# Shaping a minibinder against a Pseudomonas DUF4265 protein

A tryptophan stood out from a loop of the target, a DUF4265 domain-containing protein from Pseudomonas, offering a broad aromatic face beside a strand and a serine-rich loop. A 72-residue minibinder was mutated against this site. All structures and binding changes described here were predicted by computer, and none was measured.

Target sequence: MAPHSPSELRKLVFELVPDEDDYPPVASEAIWGIRLGPSEYRLDNTPWYVYGASKGDVVTAVARDGELIAKCVVRQGGHSTLRVYAEGDARKAKVVREITRRGGVCSVSSKCSLFAVDIPPDVAFAAIDDYLSGAVEDGEVEYEDACLQHPGIDRERVLECLSLPTLADIVAK

Starting binder: MKKVTVIARFLSDDEDEFVVIVNEDGEISEFEVNSFKEIEDIADEYLDDPNWNVKIFSPEGKLVGVVPRLPR

Computed backbone of the complex, before any changes:
């Protein structure tokens, strides 16, 4: 169930540190959260650049200079997050439709070839992953794991994903 | 205070065809569009909040996509 009022939403700022290749291409990412308590918020949209957090996760945040700065994930919500790079409007549109058909919820902008994929807990991860894997082999897309929470995903893959920079690593800076 | 909402709904399974629904304090406007850019342009026109987020629904009313306002 989505919130009924925009006034329940709070903008959470996730601070990011670009690597030597200038990725991610932004110093921060704003993500909507629903306040659950004094310092706890449930993420209401899918991160594009933050690793280790998905829509539905509960994060802590603290106020700083009029902003809410996200600190760490304290409870996972069961969603997985993938990021897909598809060059060209027609290709991107096709890939978005195929993911949507399989139950994924894509977060898409006309301004770039990157988009984020939310895979809700009740949606089969393998259905989307198998499609994307085939699209990579066909040279249509690149994709990466951002946050893997579904059961049954290969353990080595999950461990490799956990080695990516996390919210805690970024905030500790 | 004026309440404005913008949502979108897919018109077709096989193409990027949408209807964008703008609600201005109960007054409904609908726009048929063929691109994410047009969705973004309508949101920018009607919403004053720079952090808008347009939800996309299936014809059956299920959330199936999002067009967010990305940081610049």
């Amino acid at each position: 169930m989505a919130p009924h009022s925009p006034s329940e939403l709070r903008k959470l700022v996730f601070e990011l540190v670009p690597d030597e290749d200038d990725y991610p291409p932004v110093a921060s990412e704003a993500i909507w959260g629903i306040r659950l308590g004094p310092s706890e918020y449930r993420l209401d949209n899918t991160p594009w650049y933050v690793y280790g957090a998905s829509k539905g996760d509960v994060v802590t945040a603290v106020a700083r200079d009029g902003e809410l700065i996200a600190k760490c994930v304290v409870r996972q919500g069961g969603h997985s997050t993938l990021r897909v790079y598809a060059e060209g409007d027609a290709r991107k549109a096709k890939v978005v439709r195929e993911i949507t058909r399989r139950g994924g919820v894509c977060s898409v902008s006309s301004k770039c070839s990157l988009f984020a994929v939310d895979i809700p807990p009740d949606v089969a991860f393998a259905a989307i992953d198998d499609y994307l894997s085939g699209a990579v082999e066909d040279g249509e897309v690149e994709y990466e794991d951002a946050c893997l929470q579904h059961p049954g995903i290969d353990r080595e893959r999950v461990l490799e994903c956990l080695s990516l920079p996390t919210l805690a690593d970024i905030v500790a800076k | 205070m004026k309440k404005v909402t913008v949502i979108a709904r897919f018109l077709s399974d096989d193409e990027d065809e949408f209807v964008v629904i703008v609600n201005e304090d109960g007054e409904i406007s609908e726009f048929e569009v063929n691109s994410f850019k047009e969705i973004e342009d309508i949101a920018d026109e009607y919403l004053d909040d720079p952090n808008w987020n347009v939800k996309i629904f299936s014809p059956e009313g299920k959330l199936v996509g999002v067009v967010p306002r990305l940081p610049r």

Initially, binder V66 paired its backbone with target C106 and V108, and binder P68 rested on the tryptophan, target W48. Each step modified the parent sequence, meaning the best design up to that point.

## The helix and the pairing strand

Step 1 introduced F36W and G65M, and predicted binding was greatly improved. On the binder's first helix, F36 had packed against target V108 alone, whereas the larger indole also reached K92, V96 and S110. On the pairing strand, G65 had only grazed target V105 and C106; methionine supplied a side chain that lay against V108. Together they probably buried more of this nonpolar patch. Binder D49 and N51 also gained polar contacts with target K11. This variant became the parent sequence.

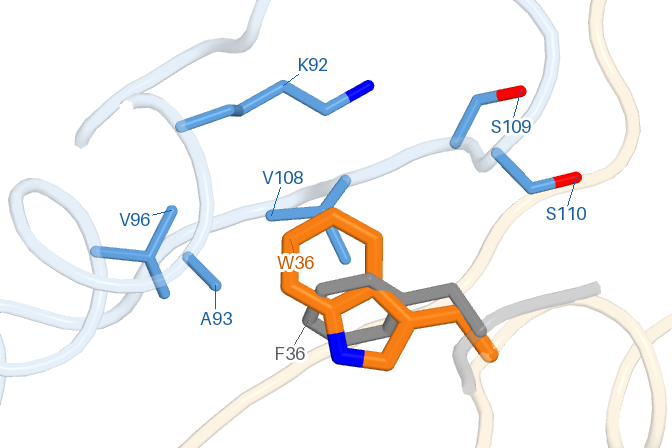
F36W beside target K92, V96, V108 and S110, with the old side chain gray, the new one orange and target residues blue. Each close-up shows one of several predicted models, with close polar atoms joined by dashes; a bond that most other predictions lack is treated as absent in the text.

Step 2, combining E40D, K55V and L70A, sharply reduced predicted binding. No reliable complex emerged. In the parent sequence, helix residue E40 hydrogen-bonded to target S110, strand residue K55 formed a salt bridge with target D44, and loop residue L70 packed on target W48 and S109. Shorter reach, lost charge and lost bulk could each have contributed.

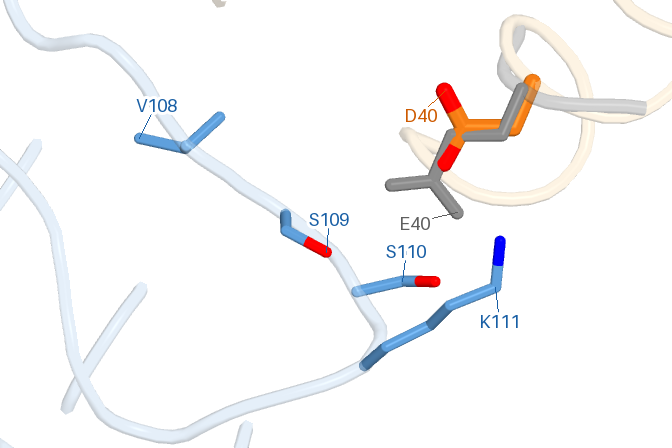
E40D laid onto the earlier pose, near target S109, S110 and K111.

With K37A, F57Y and L70M in step 3, predicted binding was essentially unchanged. Binder position 37 still only brushed target S110, and position 57 made no lasting contact. M70 preserved the leucine's packing and added target C112, suggesting room for another long nonpolar side chain. The parent sequence was kept.

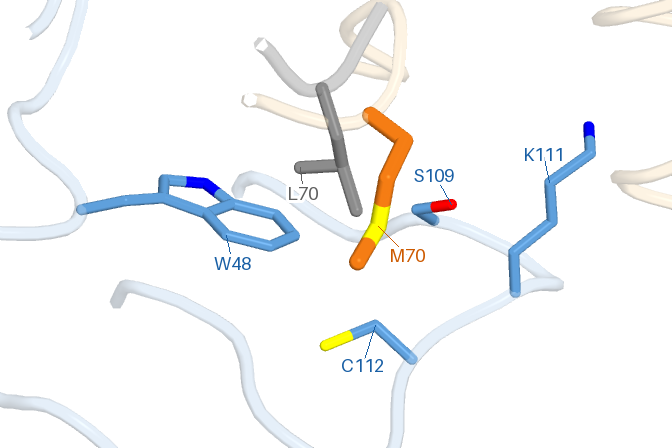
L70M with target W48, S109 and C112.

## The polar contacts and their neighbours

Step 4 brought N51S, K55F and P68S, and predicted binding was strongly reduced. Binder loop residue N51 had hydrogen-bonded to target K11, packed on K11 and A30, and made a backbone hydrogen bond to W32. Serine offered less reach there and less nonpolar surface than P68 against target W48, while phenylalanine could not form a salt bridge. The variant could not be placed with confidence.

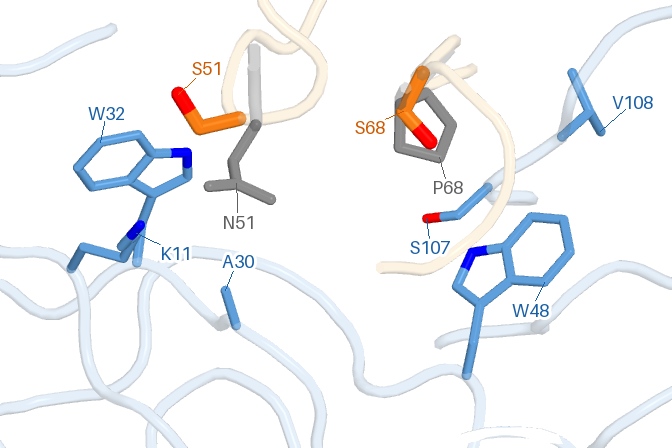
P68S and N51S with target K11, A30, W32 and W48.

Predicted binding after step 5, which made E40L, K55A and M65F, was also much reduced. Leucine and alanine removed the groups that had bonded to target S110 and D44, and a rigid ring replaced the flexible methionine at target V108. Without a trustworthy pose, their effects could not be separated.

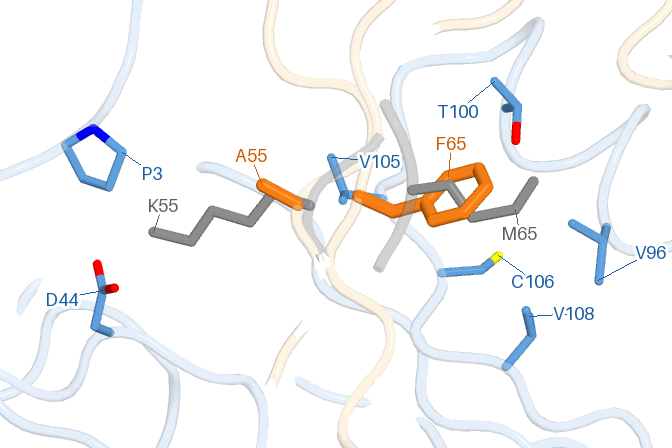
M65F and K55A laid onto the earlier pose, near target D44, V96 and V108.

D16L, E40L and N53Q, in step 6, reduced predicted binding severely and left no dependable pose. Binder D16 had merely skimmed target A93 and R97, but N53 had hydrogen-bonded to target N45. Lengthening that amide may have disturbed its geometry, and leucine at binder position 40 again lacked a hydrogen-bonding side chain.

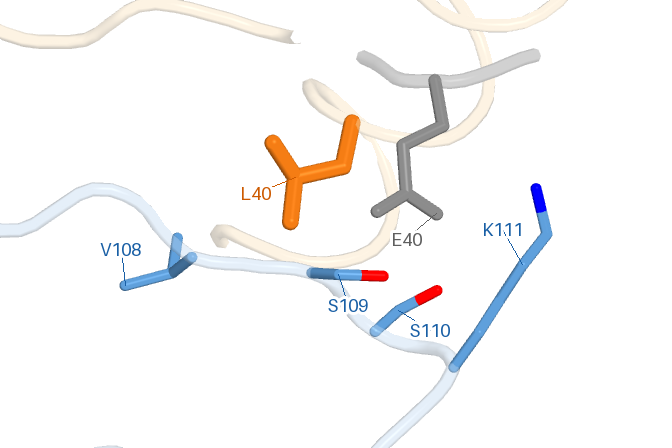
E40L laid onto the earlier pose, beside target S109, S110 and K111.

Step 7 paired N51H with K55R, and predicted binding was greatly reduced. Arginine kept the salt bridge to target D44. Histidine packed on target K11, A30 and W32 but lacked the hydrogen bond to K11, and binder W36 lost contact with target S110. Preserving charge and general shape was apparently not enough.

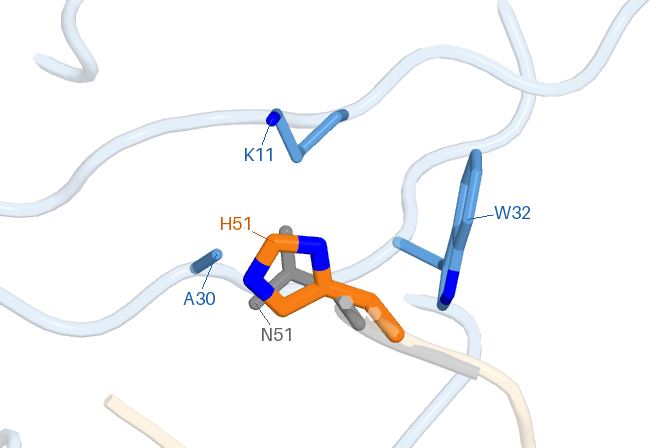
N51H against target K11, A30 and W32.

In step 8, E40D and K55N left predicted binding heavily reduced, with no credible arrangement of the chains. Both side chains remained polar but became shorter, and asparagine carried no charge. They may have fallen short of target S110 and D44.

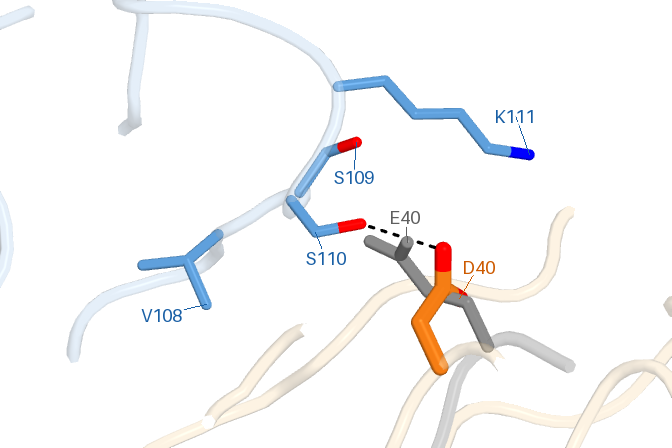
E40D near target S109, S110 and K111.

Step 9 made D49F and N51I, which strongly reduced predicted binding. Binder D49 had formed a salt bridge with target K11 and packed on W32. F49 found no steady partner, and I51 scarcely reached target W32. The binder shifted, bringing its W52 onto target P6 and L9 and breaking the salt bridge to target D44. The polar pair at K11 had probably helped to orient it.

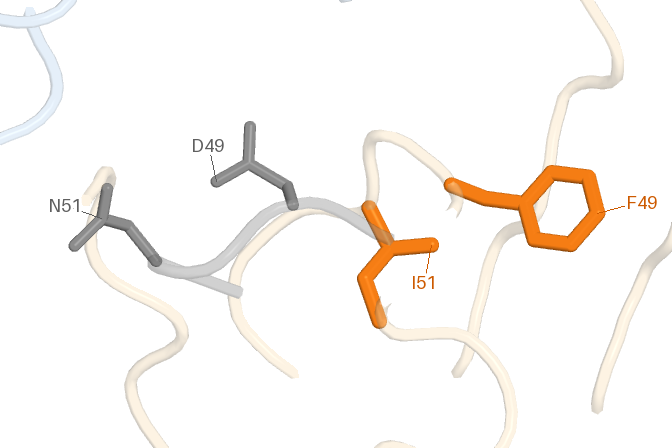
N51I and D49F, with the old binder laid onto the new pose.

For E40Q, K55S and M65N in step 10, predicted binding was greatly reduced. These mutations removed the charges near target S110 and D44 and put a polar amide at the position facing nonpolar V108. No well-defined complex remained to show which mattered most.

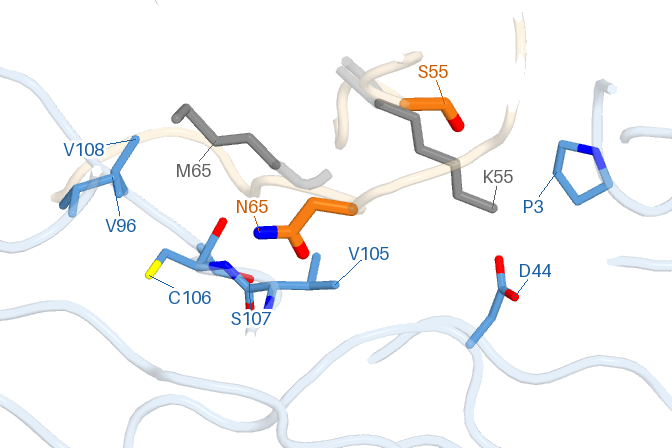
M65N and K55S laid onto the earlier pose, near target D44, V96 and V108.

## The rim and the binder's sheet

Step 11 tried D16Q and L63I; predicted binding was sharply reduced and the pose became uncertain. Both binder loop residues had been marginal, D16 near target A93 and R97, and L63 near target K55 and V105. The contacts did not explain the result.

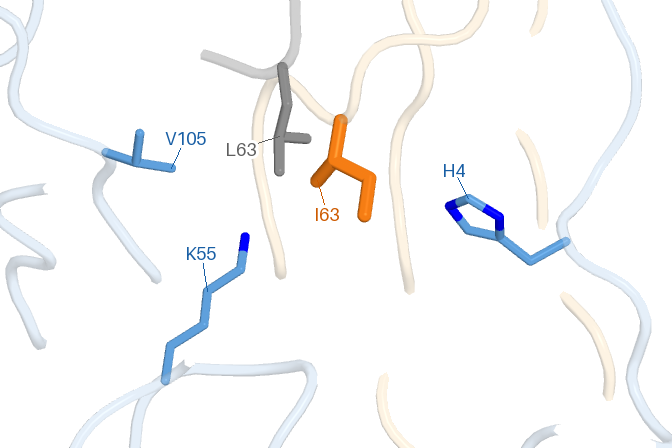
L63I near target H4, K55 and V105.

S29K, E32F and M65G formed step 12, and predicted binding was much reduced. Binder strand positions 29 and 32 had no steady target contact before or after. Restoring glycine removed the packing on target V108, and the retained W36 lost target K92 and S110. The methionine may therefore have supported the tryptophan's fit.

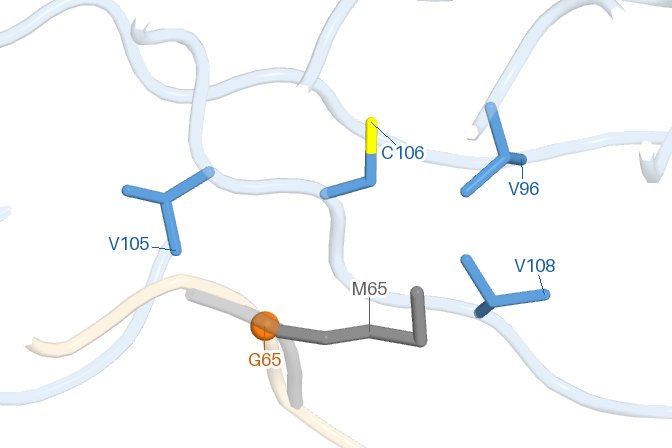
M65G with target V96, V105, C106 and V108.

Step 13 combined S29K, E32Y and E60S, and predicted binding was improved. None of these binder positions held a steady contact in either form, so the interface offered no direct explanation, although the binder did become less negatively charged. The resemblance to step 12 pointed toward M65G as the likely cause of that earlier loss. This variant became the parent sequence.

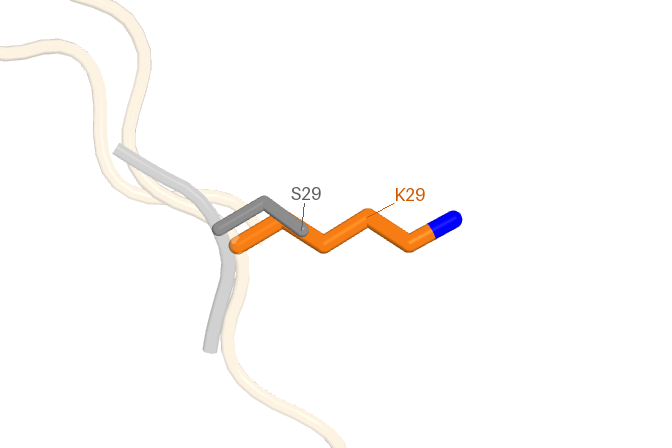
S29K, with no target residue close enough to be drawn.

## The strand edge and the flanking loops

Under E40T, N51Q and N53L in step 14, predicted binding was greatly reduced. Binder E40 had hydrogen-bonded to target S109 and S110, whereas the short threonine hardly reached S110. Q51 kept its packing but lost the hydrogen bond to target K11. L53 packed more closely on target W32 and N45, which seemingly did not compensate.

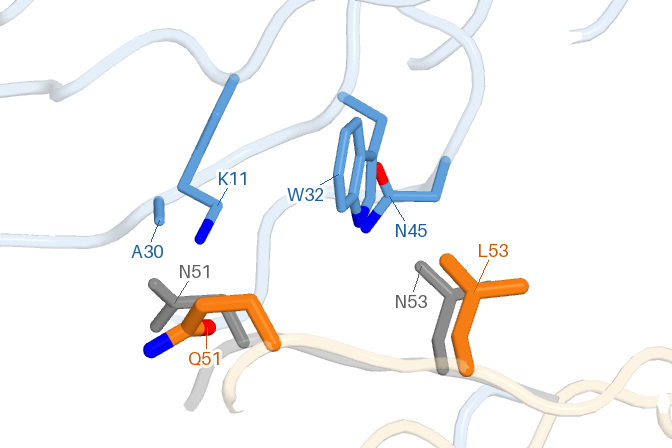
N51Q and N53L with target K11, A30, W32 and N45.

Step 15 introduced D13E, V66L and P68V, and these improved predicted binding. Binder position 13 remained without a steady partner. L66 kept the backbone pairing with target C106 and V108 and the packing on S107. V68 still rested on target W48 and added backbone hydrogen bonding with V108. Unlike proline, valine has a backbone NH, so extended strand pairing was a plausible, though not isolated, cause. Binder E40 also traded its hydrogen bond to target S109 for a salt bridge with K111. The variant was adopted as the parent sequence.

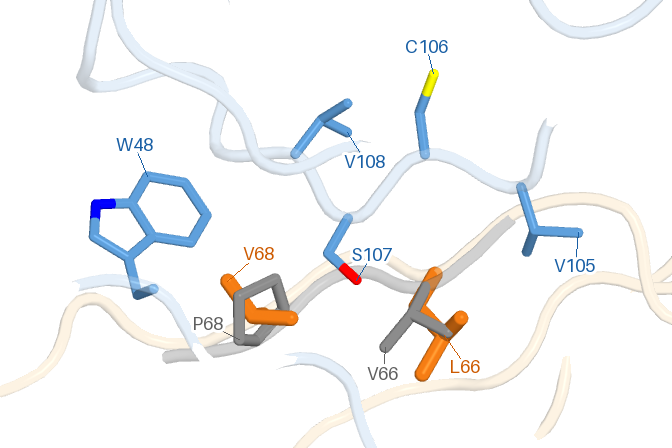
V66L and P68V along target C106, S107 and V108, beside W48.

With D16Q, E40Q and N51F, step 16 reduced predicted binding. Binder Q16 remained peripheral. Q40 was long enough to retain the hydrogen bonds to target S110 but, being neutral, lost the salt bridge to K111. F51 packed on target K11 and A30 without the hydrogen bond to K11. Those polar losses may account for the decline.

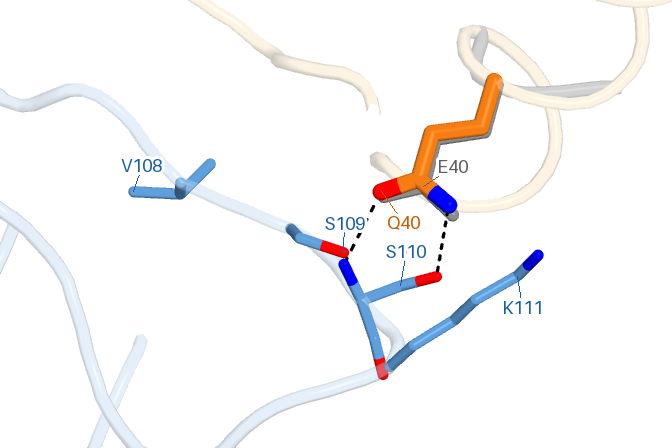
E40Q with target S109, S110 and K111.

## The complete interface

The best design came from step 15. It carried F36W, G65M, S29K, E32Y, E60S, D13E, V66L and P68V, had a confidently modelled interface, and showed greatly improved predicted binding over the start.

Final binder: MKKVTVIARFLSEDEDEFVVIVNEDGEIKEFYVNSWKEIEDIADEYLDDPNWNVKIFSPSGKLVMLVVRLPR

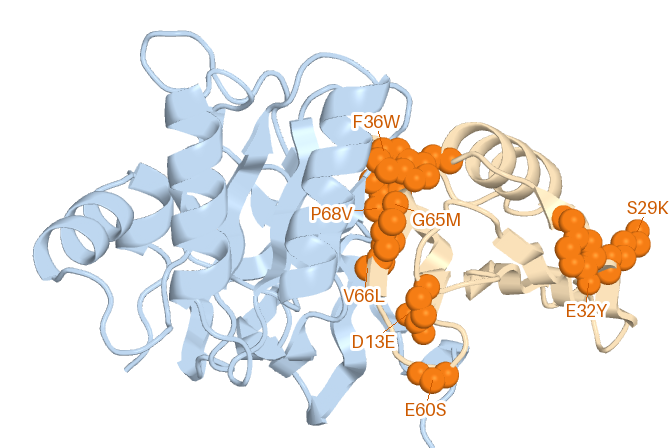
The final complex, with the target pale blue, the binder pale orange and side chains that differ from the start shown as orange spheres.

The predictions favored large nonpolar side chains over target V96 and V108, supplied by binder W36 and M65. Beside them, binder L66 and V68 paired with the target strand at C106 and V108, while V68, L70 and P71 covered target W48. Methionine appeared tolerable at binder position 70.

Around this core, the predictions favored specific polar partners: binder E40 for target S110 and K111, binder D49 and N51 for target K11, and binder K55 for target D44. Every variant altering one of these had reduced predicted binding, although none was mutated alone. The changes to avoid, on this evidence, were shortening, neutralizing or replacing those polar side chains, even with close relatives, and stripping away the nonpolar bulk at binder position 65.